# Side-chain replacements in a minibinder against an AbrB-family protein

The target was a looped-hinge helix DNA binding domain-containing protein of the AbrB family, from Bacillaceae.

Target sequence: MEQYKCKELNKSGIVILPKKWRDRFALKPGNLVDLEYDNSAIVIKKHMHETKNNSRVINEEGSVLLPMELRNLMGLTPQDEFCLYIDEDNERFIVKAN

Starting binder sequence: SEEESEIMQDFIKLINDLIDDYQDERQDYLKKVKKSGGNNSKEIKKELIEIRQEFQQAAYNAYLRFIQAMQQQ

The two are predicted to dock like this:
Amino acid sequence: MEQYKCKELNKSGIVILPKKWRDRFALKPGNLVDLEYDNSAIVIKKHMHETKNNSRVINEEGSVLLPMELRNLMGLTPQDEFCLYIDEDNERFIVKAN
Amino acid sequence: SEEESEIMQDFIKLINDLIDDYQDERQDYLKKVKKSGGNNSKEIKKELIEIRQEFQQAAYNAYLRFIQAMQQQ
């Protein structure tokens, strides 16, 4: 698992998924991703047919909304710093508060 | 207004993130070209143009969302 970059959370709560890795994971604008809180992080991965919790559409610019419920669990508010990690082996993104 | 300032700051942050993403893609492609010893300048130019056009499209979509948010104020 590799740290990609750390950034400040914007007011909208959206995060860009880096195109290199979205393409590798076959995630395109208009696709759904599943988001879950696990081990003090938000895990973002390709939507599975069975899961019903916290699914969001990838926006046309390649961003995704971090649900307010998950941000609250993590204690992440606008202008706080977060770091995005790439879990290449499991084809997922991981967001941690910095 | 404060709401308009926040919408603008969100847009600026989003654009900066898209620029970072574009720069990473461009650098990754150029590294691949260097490793392969590629010297097909026409194909390299075409690929760099496509990477830039994808960024321009994403930036335009971000701008449209910004305009929509400002109109709803």

All structures and binding outcomes described here were computed, and none was measured experimentally.

## Contacts around target I16 and E60

The first mutant combined L to F at position 14 with E to I at position 54. In the binder's first helix, L14 had rested against target I14, I16 and E61; in the second, E54 had formed a salt bridge with target K19. The calculation disfavored the pair, and the starting design remained the incumbent. No reliable binding arrangement emerged, perhaps because the ring crowded a site suited to leucine, although neither replacement was tested alone.

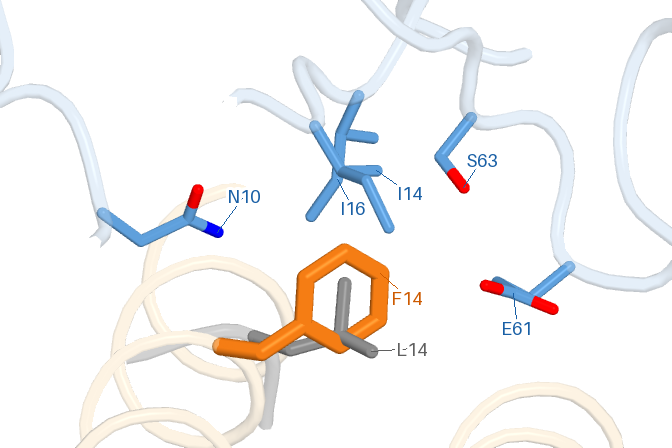
L to F at position 14 near target I14, I16 and E61, with the old side chain in gray, the new one in orange and target residues in blue. Throughout, dashed lines are the polar contacts of just the one model drawn; only those that persist from model to model count as bonds in the text.

Two replacements in the second helix followed: E to K at position 47, which had no steady target contact, and N to Y at position 61, which had touched target E60. This mutant was a better predicted binder and became the incumbent. K47 still lacked a steady partner, Y61 lay against E60, and binder D20 gained a salt bridge with target K5. The ring may have offered more surface, but the credit could not be divided.

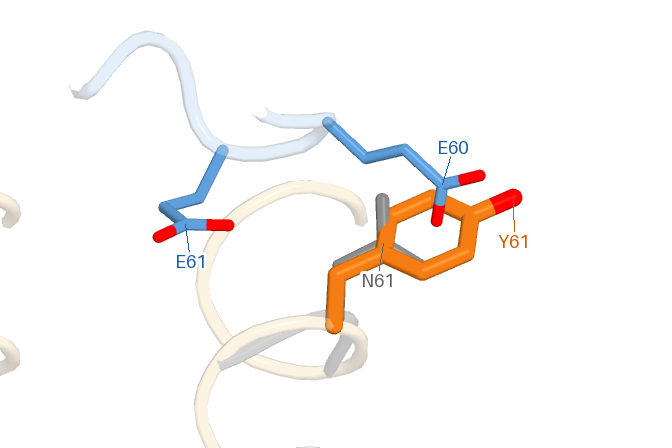
N to Y at position 61, with target E60 and E61.

Next came D to Y at position 10 with L to N at position 14. Binder D10 had hydrogen-bonded to the backbone of target K11 and S12 and to the S12 side chain, while L14 had covered target I14 and I16. The modelled interaction got much weaker, and the binder could not be placed with confidence. Removing a carboxylate suited to the loop and putting an amide against hydrophobic residues could each have contributed.

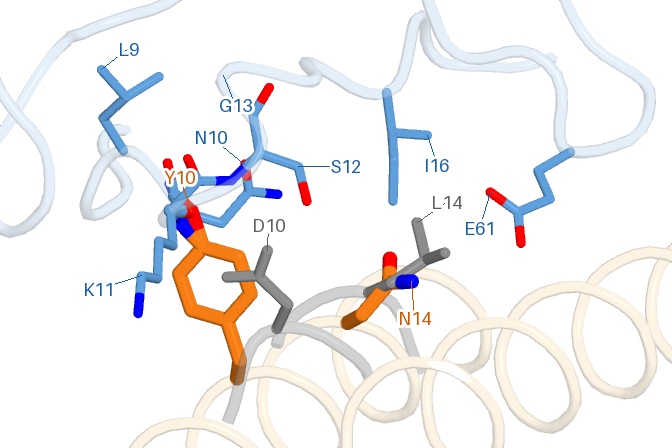
D to Y at position 10 and L to N at position 14, with target residues including N10, K11, S12 and I16.

## The central face of the first helix

D to K at position 17 reversed the charge of a residue that had formed a salt bridge with target K7. The result was a poorer predicted binder. It adopted a different pose in which K17 had no steady contact, plausibly because the two lysines repelled each other.

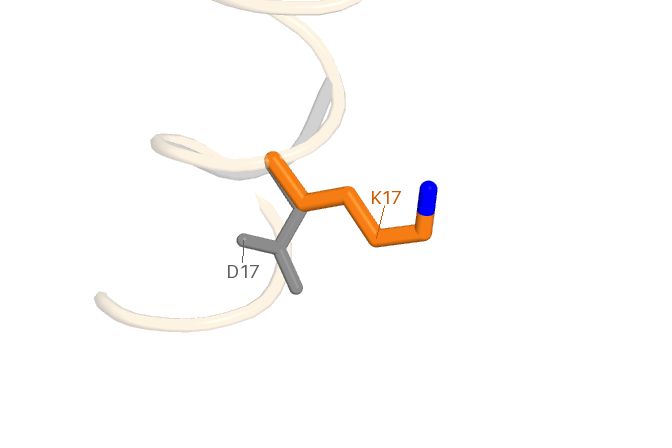
D to K at position 17, with the old binder laid onto the new pose and no target residue close enough to draw.

L to N at position 18 was paired with E to D at position 25. Binder L18 had contacted target I16 and E61, and E25 had lain against target K19, close to the like-charged D23. The calculation strongly disfavored this mutant, and its placement was uncertain. Loss of hydrophobic cover over I16 was a likely cause, though the shorter acid may have mattered too.

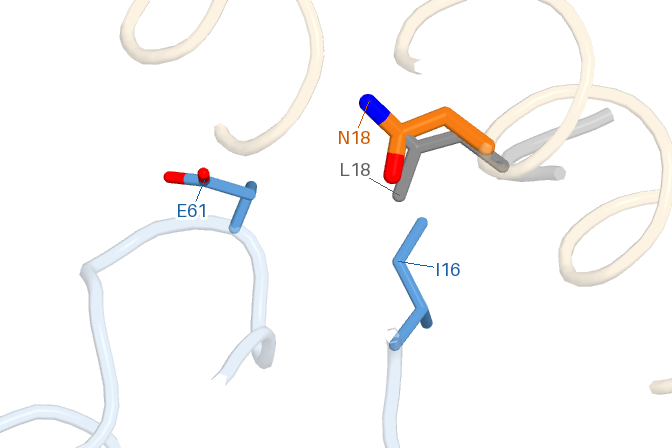
L to N at position 18, with target I16 and E61.

Another mutant carried K to T at position 13 and L to H at position 18. Binder K13 had paired with target E8 and touched N10, while L18 had sat against target I16 and E61. The modelled interaction got weaker. T13 kept only the N10 contact; H18 retained leucine's partners, but binder L14 lost touch with target I14. The missing salt bridge and a more polar contact with I16 were both possible explanations.

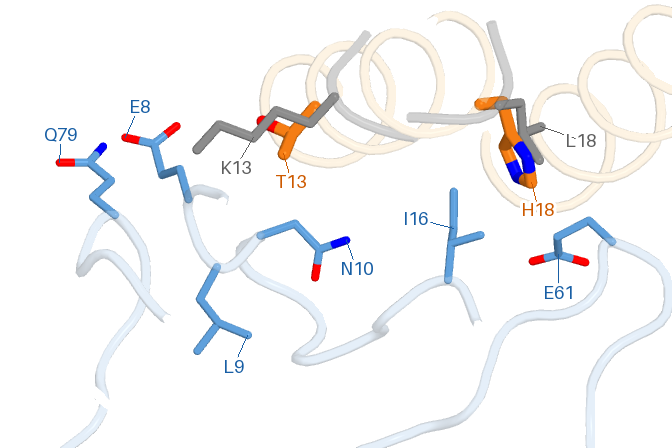
K to T at position 13 and L to H at position 18, with target residues including E8, N10, I16 and E61.

D to L at position 21 was then combined with D to E at position 24. Binder D21 had touched target P18 and hydrogen-bonded to the K19 backbone; D24 had bonded to target Y4 and K5. This was a much poorer predicted binder, with no dependable model of the complex. Leucine could not accept the backbone hydrogen bond, and the longer acid may have fitted its partners less well.

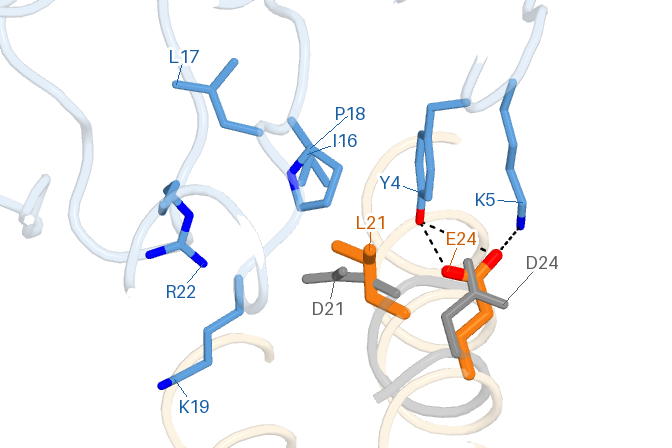
D to L at position 21 and D to E at position 24, with target residues including Y4, K5, P18 and K19.

L to S at position 18, the binder's contact with target I16 and E61, accompanied D to E at position 28, its salt bridge with target K20. The pair was heavily disfavored by the calculation and yielded no trustworthy binding geometry. Since position 28 kept its charge, suspicion fell on the small, polar serine, though its effect was not isolated.

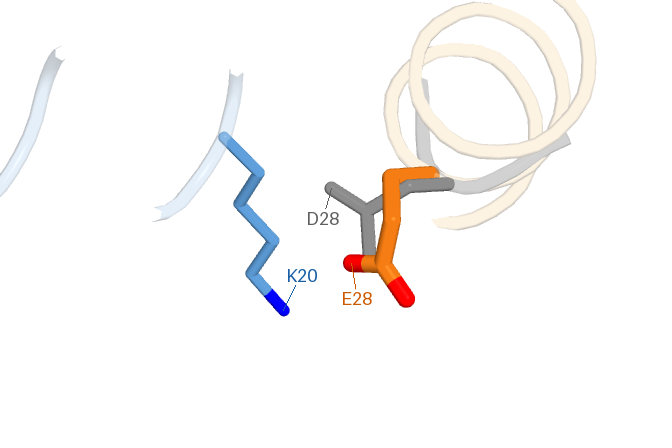
D to E at position 28, with target K20.

## The periphery and the target's N10–S12 loop

Q to R at position 57 altered a second-helix residue with no steady target contact. The modelled interaction was essentially unchanged, and the incumbent was kept. R57 found no partner either, which probably explained the indifference, even though binder E54 lost its salt bridge with target K19.

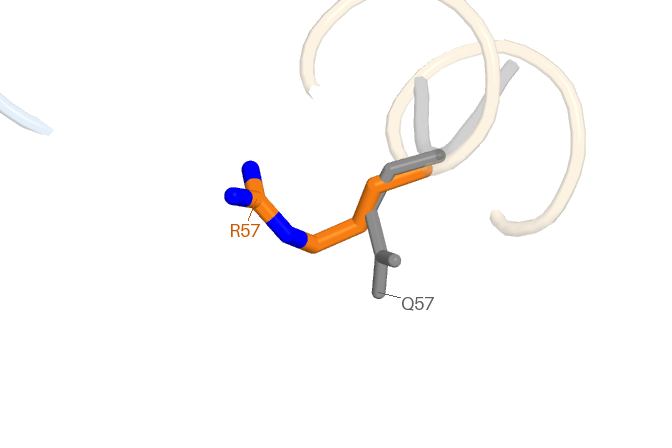
Q to R at position 57, with no target residue close enough to draw.

Near the start of the first helix, E to P at position 6 replaced a residue that had formed a salt bridge with target K11. A far poorer predicted binder resulted. P6 only grazed K11, and binder D10 lost contact with target N10. Besides removing the charge, proline may have distorted the helix beside this loop.

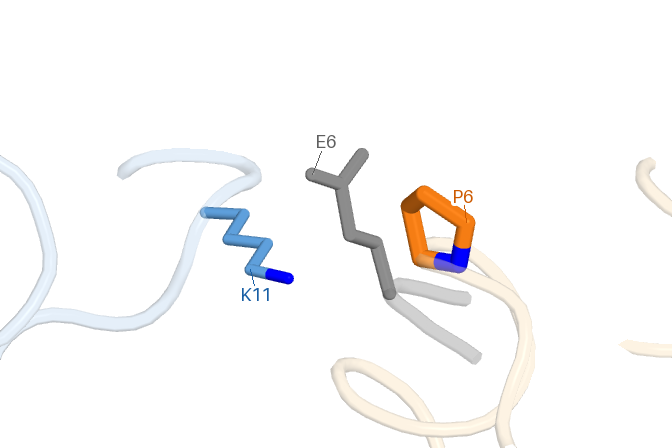
E to P at position 6, with target K11.

E to D at position 6 shortened the same partner of target K11. The calculation rated it about level with the incumbent, which stayed. D6 preserved the salt bridge, suggesting that an acidic, helix-compatible residue mattered more here than exact length.

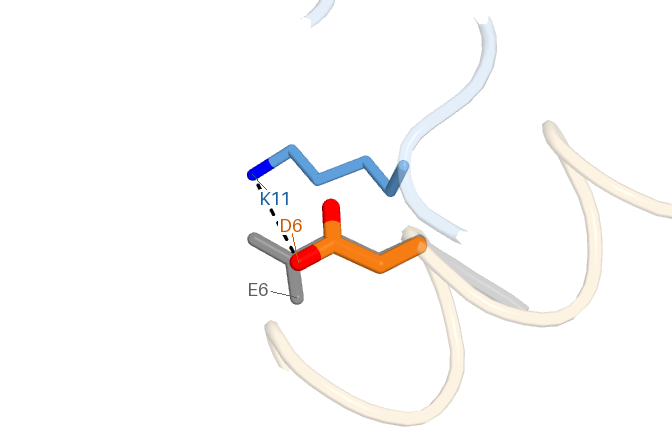
E to D at position 6, with target K11.

## Charged partners of target K7, E8 and K20

D to S at position 17 and E to D at position 54 changed the binder's salt-bridge partners for target K7 and K19, respectively. The modelled interaction got far weaker. S17 hydrogen-bonded to K7 and D54 kept its bridge, but binder D20 lost its own bridge to K7 and D21 its bond to the K19 backbone. New hydrogen bonds to target Y4 and K5 evidently did not compensate. K7 seemed to need an acid opposite it, although D54 may have shared the blame.

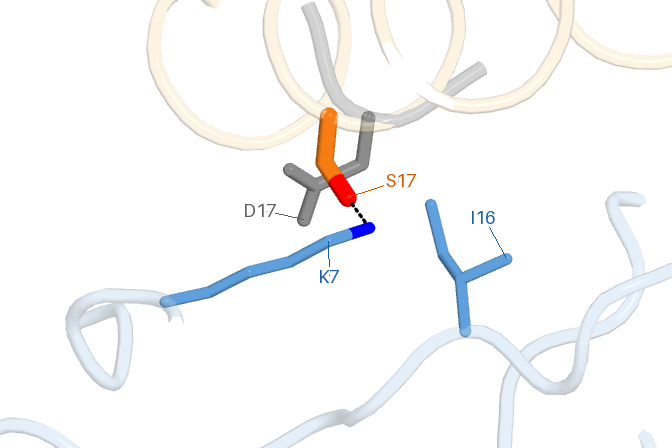
D to S at position 17, with target K7 and I16.

K to N at position 13, made alone, replaced the lysine that had reached target E8 and N10. The calculation disfavored it. N13 made no steady contact, and binder D20 lost its salt bridge with target K7. Like threonine, asparagine probably lacked the length and charge to engage E8.

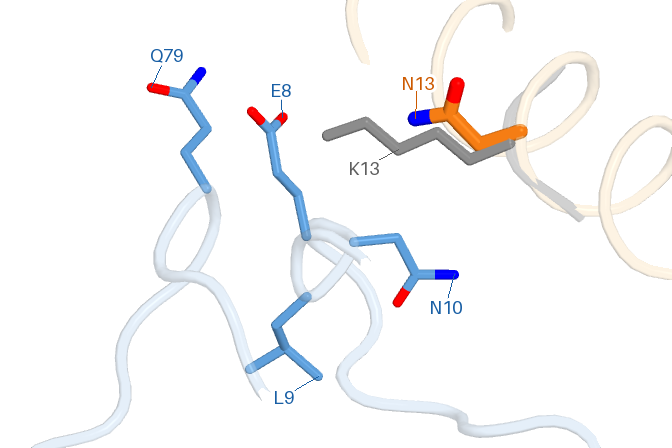
K to N at position 13, with target E8, L9, N10 and Q79.

D to Q at position 28 neutralized the binder's salt-bridge partner for target K20. This mutant was a poorer predicted binder. Q28 scarcely reached K20, and binder D20 lost its bridge to target K5, suggesting that the acid had helped to seat this end of the helix.

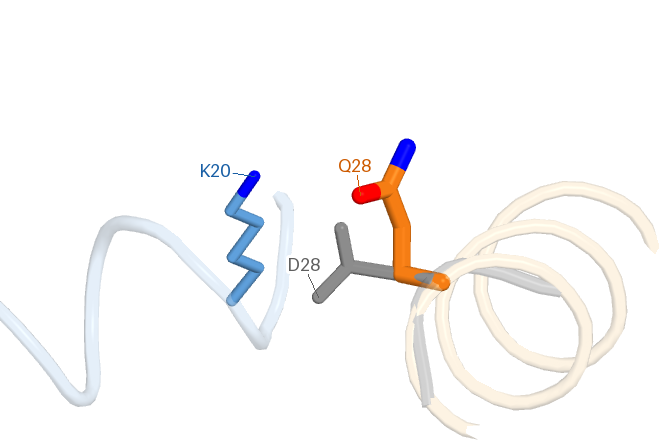
D to Q at position 28, with target K20.

## The surfaces around target K19 and E60

E to Y at position 25 was combined with E to W at position 54. Both binder glutamates had contacted target K19, E54 through a salt bridge, and E25 had also lain near target D23. The modelled interaction got stronger, and both replacements entered the incumbent. Y25 lay along K19 and K20 and hydrogen-bonded to D23, W54 rested against K19, and binder D21 gained contact with target I16. Aromatic cover for the lysine chains and relief of repulsion from D23 probably outweighed the lost bridge, though the individual contributions were unknown.

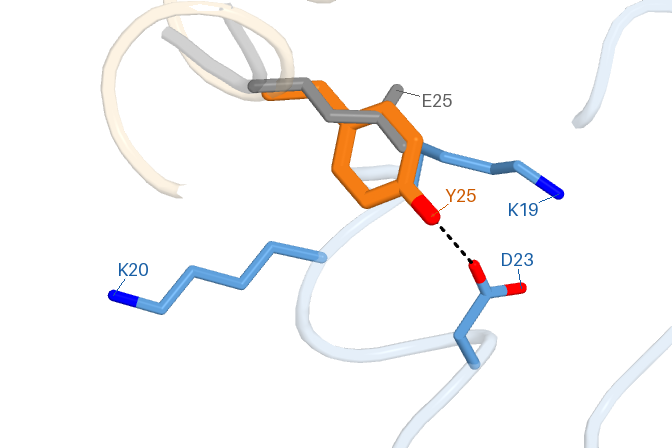
E to Y at position 25, with target K19, K20 and D23.

The following mutant carried Y to D at position 25 and R to Q at position 65. Binder Y25 had engaged target K19, K20 and D23, and R65 had formed a salt bridge with target E61. It was strongly disfavored by the calculation. D25 and Q65 made only glancing contacts, and binder D28 lost its bridge to K20. Either the return of an acid near D23, in place of the ring, or the loss of the charge facing E61 could have been responsible.

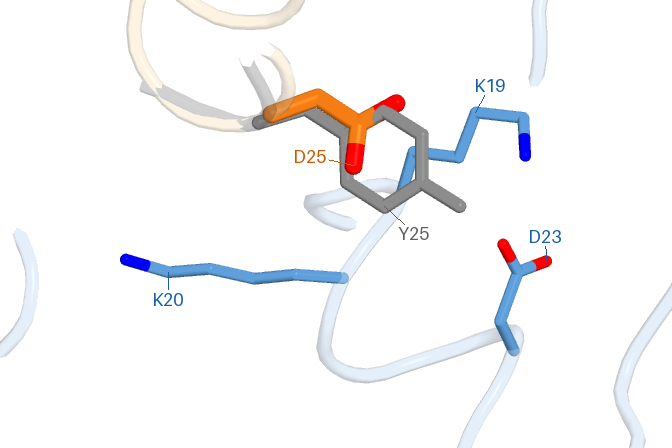
Y to D at position 25, with target K19, K20 and D23.

Y to K at position 61 replaced the binder ring that had lain against target E60. This gave a better predicted binder, which became the incumbent. K61 still touched E60, while binder A62 gained contact with target E61 and R65 with target N59. No salt bridge appeared for K61, but a long, positive side chain plausibly suited this acidic loop.

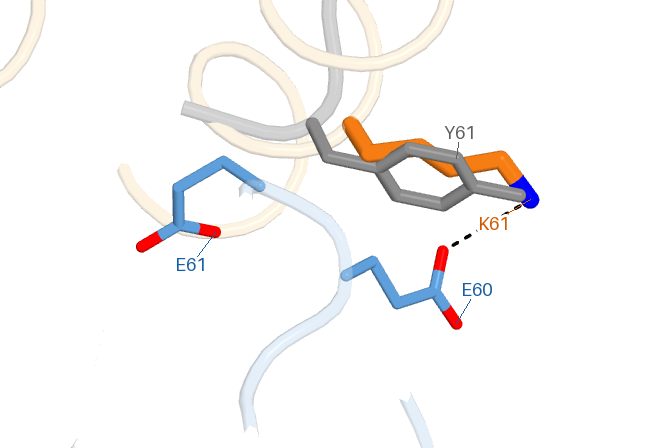
Y to K at position 61, with target E60 and E61.

## What the predictions favor

The best design overall carried Y25, K47, W54 and K61. It was a far better predicted binder than the starting design, and its interface was modelled with confidence.

Final binder sequence: SEEESEIMQDFIKLINDLIDDYQDYRQDYLKKVKKSGGNNSKEIKKKLIEIRQWFQQAAYKAYLRFIQAMQQQ

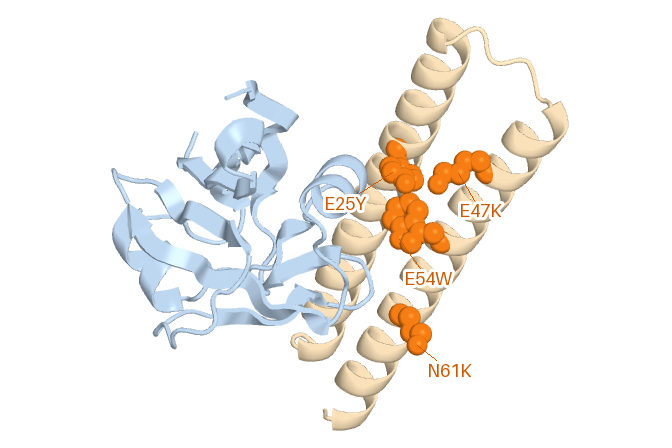
The final complex, with the target in pale blue, the binder in pale orange and side chains that differ from the start as orange spheres.

The predictions favored a first helix with leucines at positions 14 and 18 covering the target's I14 and I16 patch, flanked by acids. An acid of either length at position 6 faced target K11, and aspartates at 17, 20, 24 and 28 met target K7, K5 and K20. Binder D10 and D21 bonded to the target backbone, and K13 reached target E8. Around target K19, the calculation favored Y25 and W54 as a pair, while the acidic E60–E61 loop appeared to suit binder K61 and R65.

The clearest things to avoid were proline at position 6, asparagine at 13, lysine at 17 and loss of the charge at 28. Polar residues at 14 or 18, aspartate at 25, and bulky uncharged residues at 10 or 21 also belonged to poorer predicted binders, although each was tested only alongside another replacement.